This site on D-xylose 1-dehydrogenase, from Alphaproteobacteria, poses a mixed chemical problem. A buried-looking strand, H56 to A59, lies beside greasy residues such as V51 and I80, while the acids D75 and D79 stand close by on a helix. A binder has to satisfy oily surface and negative charge within one small footprint.

The binder is a 64-residue minibinder whose helices 1 and 2 supply most of the contacts. Every structure and outcome here comes from a model; none has been tested at the bench.

Target sequence: MLVGKGVFLVVGGSRGIGEAVAVRAAAAGHPVVLTYADRPDRAEGVVARIVAAGGHAVAVGADVAVEGDVDAIFDAVADIGPLTAMAFCAGVTGPASPLADAAVDTLSRVIAVNLLGAILCARRAIQVMATRRGGQGGSIVILSSRASDYGSAGEFVWYAASKGGLNSLAIGLAREVAADGVRVNVVSPGPIDTEMHRPGRLDEGARRAPMQRAGTPDEVAASVMFLSSEDAAFVTGATINVSGGL

Starting binder, the first baseline: MTLEKFESILLLWMEAHDRSRSPKRKRYYLKLLKDLYDAYGGLFADADSSVIAYFKRFYRKNAR

The predicted pose of the binder on its target:
Amino acid sequence: MLVGKGVFLVVGGSRGIGEAVAVRAAAAGHPVVLTYADRPDRAEGVVARIVAAGGHAVAVGADVAVEGDVDAIFDAVADIGPLTAMAFCAGVTGPASPLADAAVDTLSRVIAVNLLGAILCARRAIQVMATRRGGQGGSIVILSSRASDYGSAGEFVWYAASKGGLNSLAIGLAREVAADGVRVNVVSPGPIDTEMHRPGRLDEGARRAPMQRAGTPDEVAASVMFLSSEDAAFVTGATINVSGGL
Amino acid sequence: MTLEKFESILLLWMEAHDRSRSPKRKRYYLKLLKDLYDAYGGLFADADSSVIAYFKRFYRKNAR
Repeated sequence: MLVGKGVFLVVGGSRGIGEAVAVRAAAAGHPVVLTYADRPDRAEGVVARIVAAGGHAVAVGADVAVEGDVDAIFDAVADIGPLTAMAFCAGVTGPASPLADAAVDTLSRVIAVNLLGAILCARRAIQVMATRRGGQGGSIVILSSRASDYGSAGEFVWYAASKGGLNSLAIGLAREVAADGVRVNVVSPGPIDTEMHRPGRLDEGARRAPMQRAGTPDEVAASVMFLSSEDAAFVTGATINVSGGL
Repeated sequence: MTLEKFESILLLWMEAHDRSRSPKRKRYYLKLLKDLYDAYGGLFADADSSVIAYFKRFYRKNAR
């Protein structure tokens, strides 16, 4: 019911973990706003899936590294209703390489999407959610990665750095906004079976996890939904690893 | 899809349309409404629904 639940914003909700979060949020009764960068067809598919199940969703095309696009996301949220939850699931890696061989444009883009984008979205979410700013309070969940703790040597050290930045952002933000009724938490996935992985890489991650398999996007989404729910009312500044033990 | 859920989605998107200050998003919401009705409206052809009746007037007023 629209009156019963506030809007759940899923930044990067057209595939992978974000899609799973959008589907679960809609099933839980939230009107969903999901964003996509460059595949409106995928986003339309997620909306159609949610609607077929009787849920509510709309999609917004946005580059999270662009302030005006982030503003448009929050304008679209306002069309639907009050914001009470956001999950930041957007992220890119660029091509794998040692850092010394990486193109600077790739490095700049990864930092802009994964870190600046998260900061811009969190800034706007707090502006509308914080009770001392007229909001209803709510939950922000930021998707980091186990790579932030292991460094991703030889492959994605800049990606790992961007995710490490999110870990630090969440700690400071959680403390800053707690009195405003806003909780901020991190979900840190390990090897997850998504479209983002290159051929062969997932098998290596699966072998290294103590549970000896990759997780699914839905398994990650379950933790995102817990942190977004009233069951997590006293949980802020926390990280949940969803990694099979990595 | 139930009639109650169909009506709820219609109401949400009509309200989003009216709240929006963006012509682009207004057109998007109208497209969502049309696609919803085209996909599911036939399931409820025999229903006596004031929400569906209102949607038909709403769409005619706001679409070309």

### R25M

Binder R25, on helix 2, packs against target D75 and A76 and forms a salt bridge with D79. The replacement is methionine, which is also long but carries no charge.

Should I prioritize R25M when choosing which binders to make?

Prediction: No, deprioritize it; binding is predicted to fall by a large margin. The model finds no dependable placement for M25, so no new contacts can be read. A likely reason is the lost positive charge beside two acids. The baseline stays.

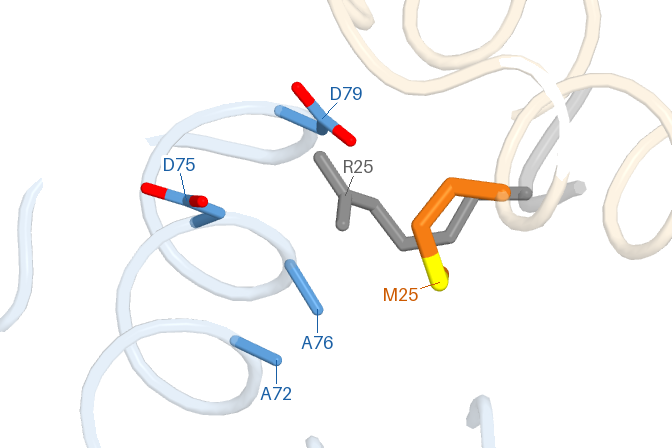
Close-up of R25M with the old side chain gray, the new one orange and target residues A72, D75, A76 and D79 blue. Throughout, dashed lines are the polar contacts of just the one model drawn; the discussion ignores those that don't recur across predictions.

### A16Y with R25K

This design keeps a positive charge at position 25 but also changes A16, a small helix 1 residue packed against target D79, to a bulky tyrosine. R25 starts with the same contacts as before.

I'm curious, and would appreciate your insight, about whether A16Y plus R25K leaves the target bound more firmly than the baseline does.

Prediction: No, much less firmly, by the model's estimate. Neither new side chain settles into a trustworthy position. Tyrosine's bulk may be too much for a spot that held alanine, but the pair can't be separated, so lysine may share the blame. The baseline is unchanged.

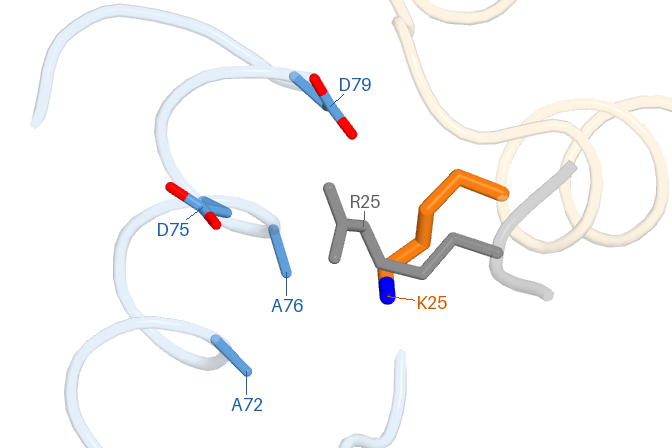
Close-up of R25K, with target residues A72, D75, A76 and D79.

### E15N

E15 sits on helix 1 and makes only marginal contact with target D79. Asparagine is slightly smaller and uncharged.

What's the verdict on E15N?

Prediction: Neutral. Binding is expected to stay about the same. N15 has no lasting contact with the target, and since E15 had little to begin with, there was probably little to lose. The baseline is kept.

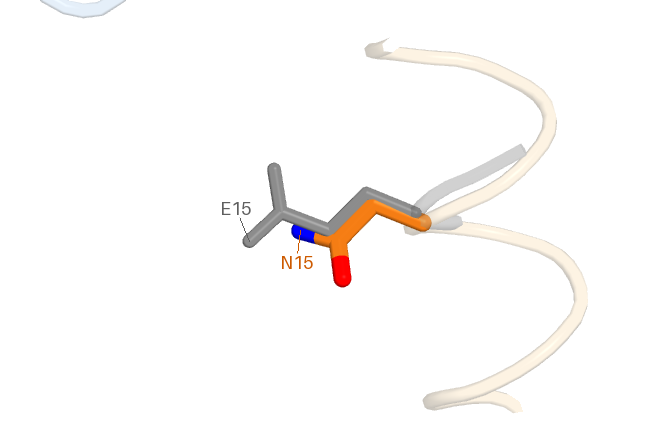
Close-up of E15N, where no target residue is close enough to be drawn.

### R19K with R25N

R19, on helix 1, packs on target D79 and its side chain hydrogen-bonds to the backbone of D79 and I80. R25 holds its salt bridge to D79. One becomes lysine, the other asparagine.

Is the R19K plus R25N variant worth pursuing for binding?

Prediction: No, it is predicted to bind far worse. K19 still packs on D79 but loses the backbone hydrogen bonds, and N25 only grazes D75, A76 and D79. Asparagine's lack of charge plausibly contributes, though the two changes can't be weighed separately. The baseline stands.

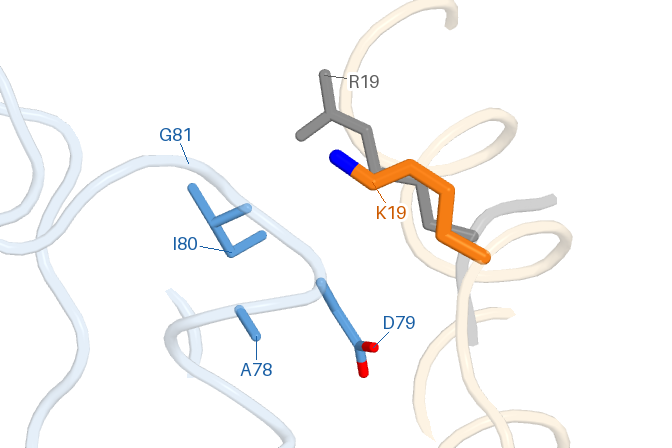
Close-up of R19K, with target residues A78, D79, I80 and G81.

### M1K with I9D

M1, in the loop at the start of the chain, packs on target V51. I9, on helix 1, packs on G54 and H56. Both nonpolar side chains give way to charged ones.

Classify the effect of M1K plus I9D on interface affinity: enhancing, neutral, or detrimental?

Prediction: Detrimental, and strongly so in the model. D9 gains a hydrogen bond to H56, and binder K5 picks up hydrogen bonds to H56 and the G54 backbone. Yet K1 holds nothing steadily, S8 loses its hydrogen bond to H56, and W13 shifts from V51 to H56. Putting charge where greasy contacts were is a likely cost, shared between the edits in unknown proportion. The baseline remains.

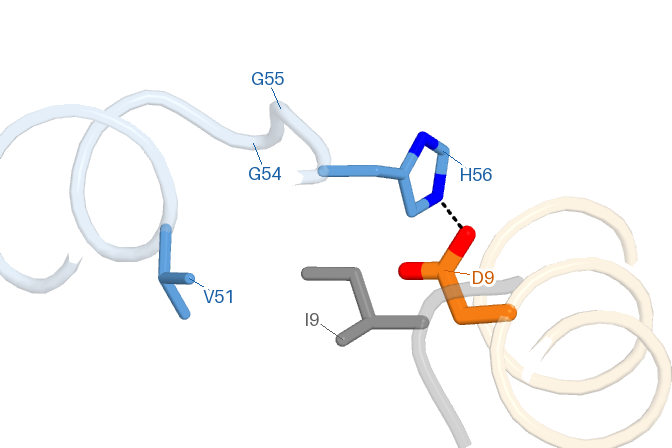
Close-up of I9D, with target residues V51, G54, G55 and H56.

### K5Q with N62Y

K5, on helix 1, packs on target G54. N62, on helix 3, has no steady contact with the target. They become glutamine and tyrosine.

Should I prioritize K5Q plus N62Y when choosing which binders to make?

Prediction: Yes, prioritize it; binding is predicted to rise. Q5 still packs on G54 and Y62 still has no steady target contact, so the contacts don't explain the gain, nor show which replacement matters. Both are carried forward: the baseline now has Q5 and Y62.

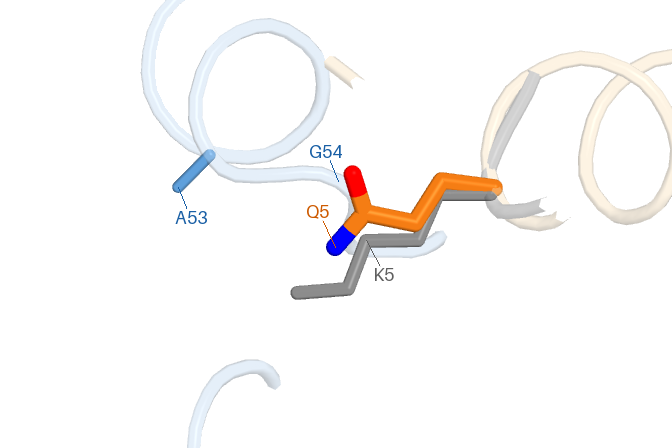
Close-up of K5Q, with target residues A53 and G54.

### L32M

L32, on helix 2, lightly brushes target V47 and V58. Methionine is nonpolar too, and more flexible.

I'm curious, and would appreciate your insight, about whether L32M leaves the target bound more firmly than the baseline does.

Prediction: No, just as firmly, as far as the model can tell. M32 touches V47 only faintly. Swapping one greasy side chain for another at the fringe probably changes little. The baseline keeps L32.

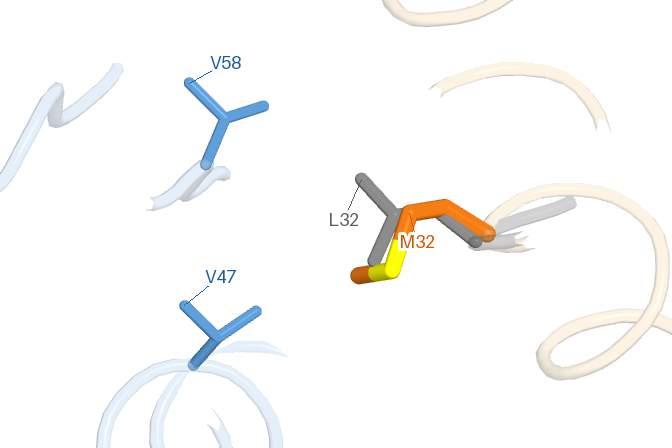
Close-up of L32M, with target residues V47 and V58.

### Y29L

Y29, on helix 2, packs on target V58 and D79 and also hydrogen-bonds to D79. Leucine is greasy but smaller, with no hydroxyl.

What's the verdict on Y29L?

Prediction: Unfavourable, with much weaker binding expected. L29 has no reliable modelled position. Leucine cannot replace the hydrogen bond to D79, which may be much of the problem. The baseline keeps Y29.

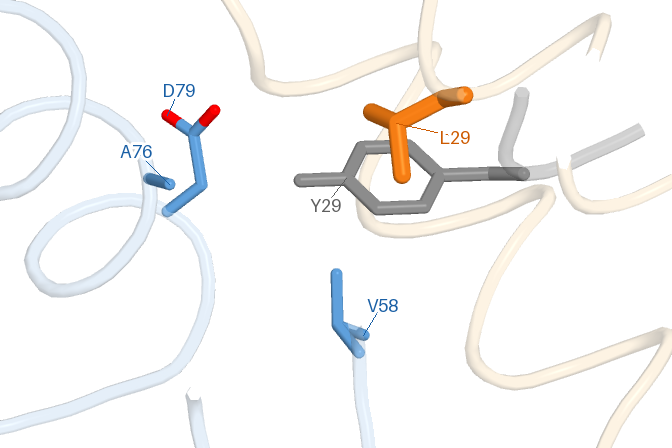
Close-up of Y29L, with target residues V58, A76 and D79.

### R25A

R25 still packs on target D75 and A76 and pairs with D79. Alanine removes nearly the whole side chain.

Is the R25A variant worth pursuing for binding?

Prediction: No, it is predicted to bind far worse. The model gives no dependable pose. Alanine offers neither the charge nor the reach to answer the acids, a reasonable explanation for the drop. R25 stays in the baseline.

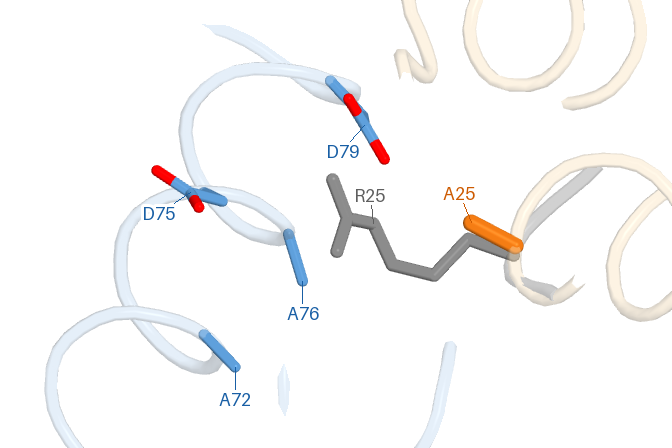
Close-up of R25A laid onto the earlier design's pose, with target residues A72, D75, A76 and D79.

### M1L with R25A

The same alanine returns, now with M1, which packs on target V51, changed to the similarly greasy leucine.

Classify the effect of M1L plus R25A on interface affinity: enhancing, neutral, or detrimental?

Prediction: Detrimental, with a large computed loss. Neither residue is placed with confidence. R25A alone already brings a large predicted loss, so losing the charge probably matters here too; what M1L does by itself stays unknown. The baseline holds.

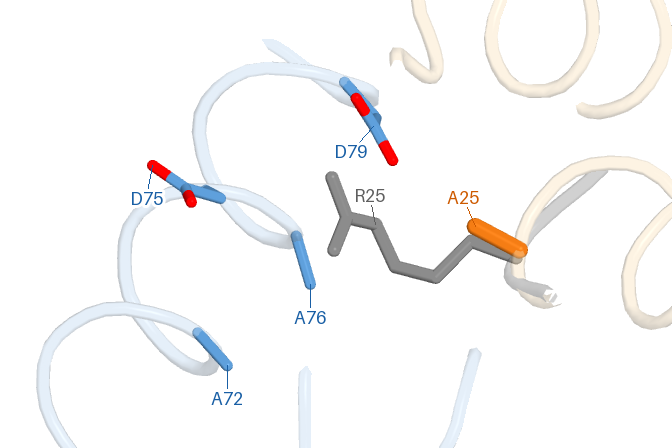
Close-up of R25A, from the design that also has M1L, laid onto the earlier design's pose with target residues A72, D75, A76 and D79.

### L11K with R25Q

L11, on helix 1, has no steady target contact. R25 keeps its salt bridge to target D79. They become lysine and glutamine, the latter polar but uncharged.

Should I prioritize L11K plus R25Q when choosing which binders to make?

Prediction: No, deprioritize it; binding is predicted to fall sharply. No trustworthy pose emerges. Glutamine's polarity may not stand in for a positive charge, but L11K could also be harmful. Neither is adopted.

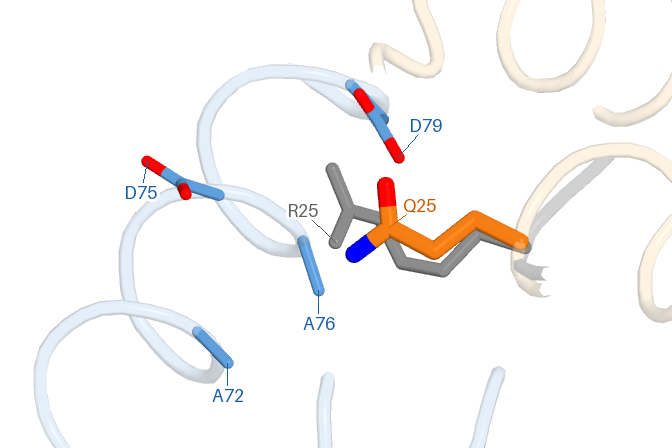
Close-up of R25Q laid onto the earlier design's pose, with target residues A72, D75, A76 and D79.

### I9Q with S20Y

I9 packs on target G54 and H56. S20, in the loop after helix 1, hydrogen-bonds to D79. Glutamine and tyrosine replace them.

I'm curious, and would appreciate your insight, about whether I9Q plus S20Y leaves the target bound more firmly than the baseline does.

Prediction: No, far less firmly, according to the model. Neither new residue can be placed reliably. A polar side chain in I9's greasy spot and a bulky one in place of serine are both plausible causes, and the result doesn't separate them. The baseline is unchanged.

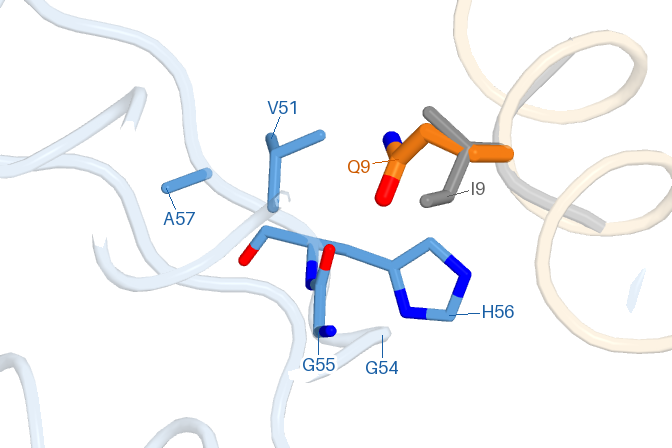
Close-up of I9Q laid onto the earlier design's pose, with target residues V51, G54, G55, H56 and A57.

### L12F

L12, on helix 1, packs on target L2 and H56 in the current baseline. Phenylalanine is larger, flat and aromatic.

What's the verdict on L12F?

Prediction: Favourable: binding is predicted to improve. F12 packs on P31, H56, A57, V58 and I80. Around it, I9 trades H56 for V51, W13 gives up V58 but hydrogen-bonds to the A57 backbone, S20 now packs on D79, and A16 backs away from D79. The larger greasy surface probably helps. F12 joins the baseline.

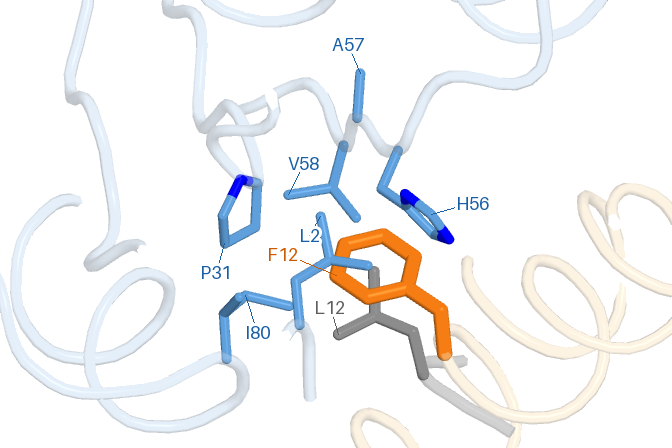
Close-up of L12F, with target residues L2, P31, H56, A57, V58 and I80.

### A16K with Y40M

A16 now only skims target D79 and I80, and Y40, on helix 2, only skims A52. Lysine would bring positive charge near D79; methionine would replace an aromatic ring.

Is the A16K plus Y40M variant worth pursuing for binding?

Prediction: No, it is predicted to bind far worse. Neither side chain has a confident position. Lysine's length may crowd a place that held alanine, whatever its charge offers, but Y40M could be at fault as well. The baseline stays.

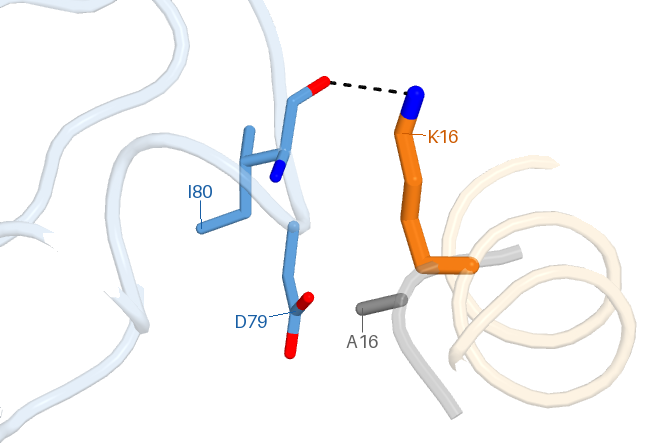
Close-up of A16K, with target residues D79 and I80.

### F12I

F12 packs on target P31, H56, A57, V58 and I80. Isoleucine is still greasy, but smaller and not aromatic.

Classify the effect of F12I on interface affinity: enhancing, neutral, or detrimental?

Prediction: Detrimental, by a wide predicted margin. I12 packs only on H56. I9 returns to H56 and leaves V51, W13 regains V58 but loses its hydrogen bond to the A57 backbone, and S20 no longer packs on D79, though A16 does. The smaller side chain likely covers too little of the greasy surface. F12 is retained.

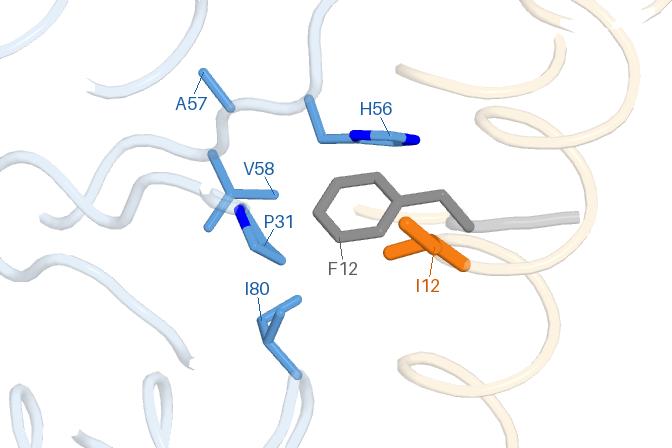
Close-up of F12I, with target residues P31, H56, A57, V58 and I80.

### The best design and what this target wants

The best design overall carries K5Q, N62Y and L12F, and is predicted to bind far better than the start.

Final binder: MTLEQFESILLFWMEAHDRSRSPKRKRYYLKLLKDLYDAYGGLFADADSSVIAYFKRFYRKYAR

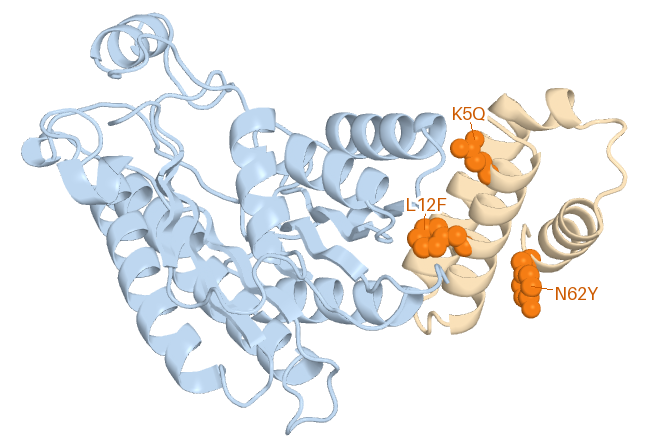
The whole final complex, target pale blue and binder pale orange, with the side chains that differ from the start shown as orange spheres.

The predictions favor a binder that meets the acids and the greasy strand together. Position 25 calls for arginine facing D75 and D79: methionine and alanine each fail alone, while lysine, asparagine and glutamine fail only in company, so their own effects are less certain. Position 29 favors tyrosine over leucine, with contact to V58 and a hydrogen bond to D79.

Position 12 wants a large aromatic side chain against P31, H56, A57, V58 and I80; phenylalanine is favored over both leucine and isoleucine. Position 9 seems to want a greasy residue, and position 16 a small one, but every replacement there came with a partner, so both lessons are tentative. The same doubt covers arginine at 19 and serine at 20, which both contact D79.

The single replacements tried at 15 and 32 make little predicted difference, so these edge positions look more forgiving. The gain from K5Q with N62Y remains unexplained. Above all, the predictions advise against giving up the positive charge at 25 or shrinking the aromatic side chain at 12.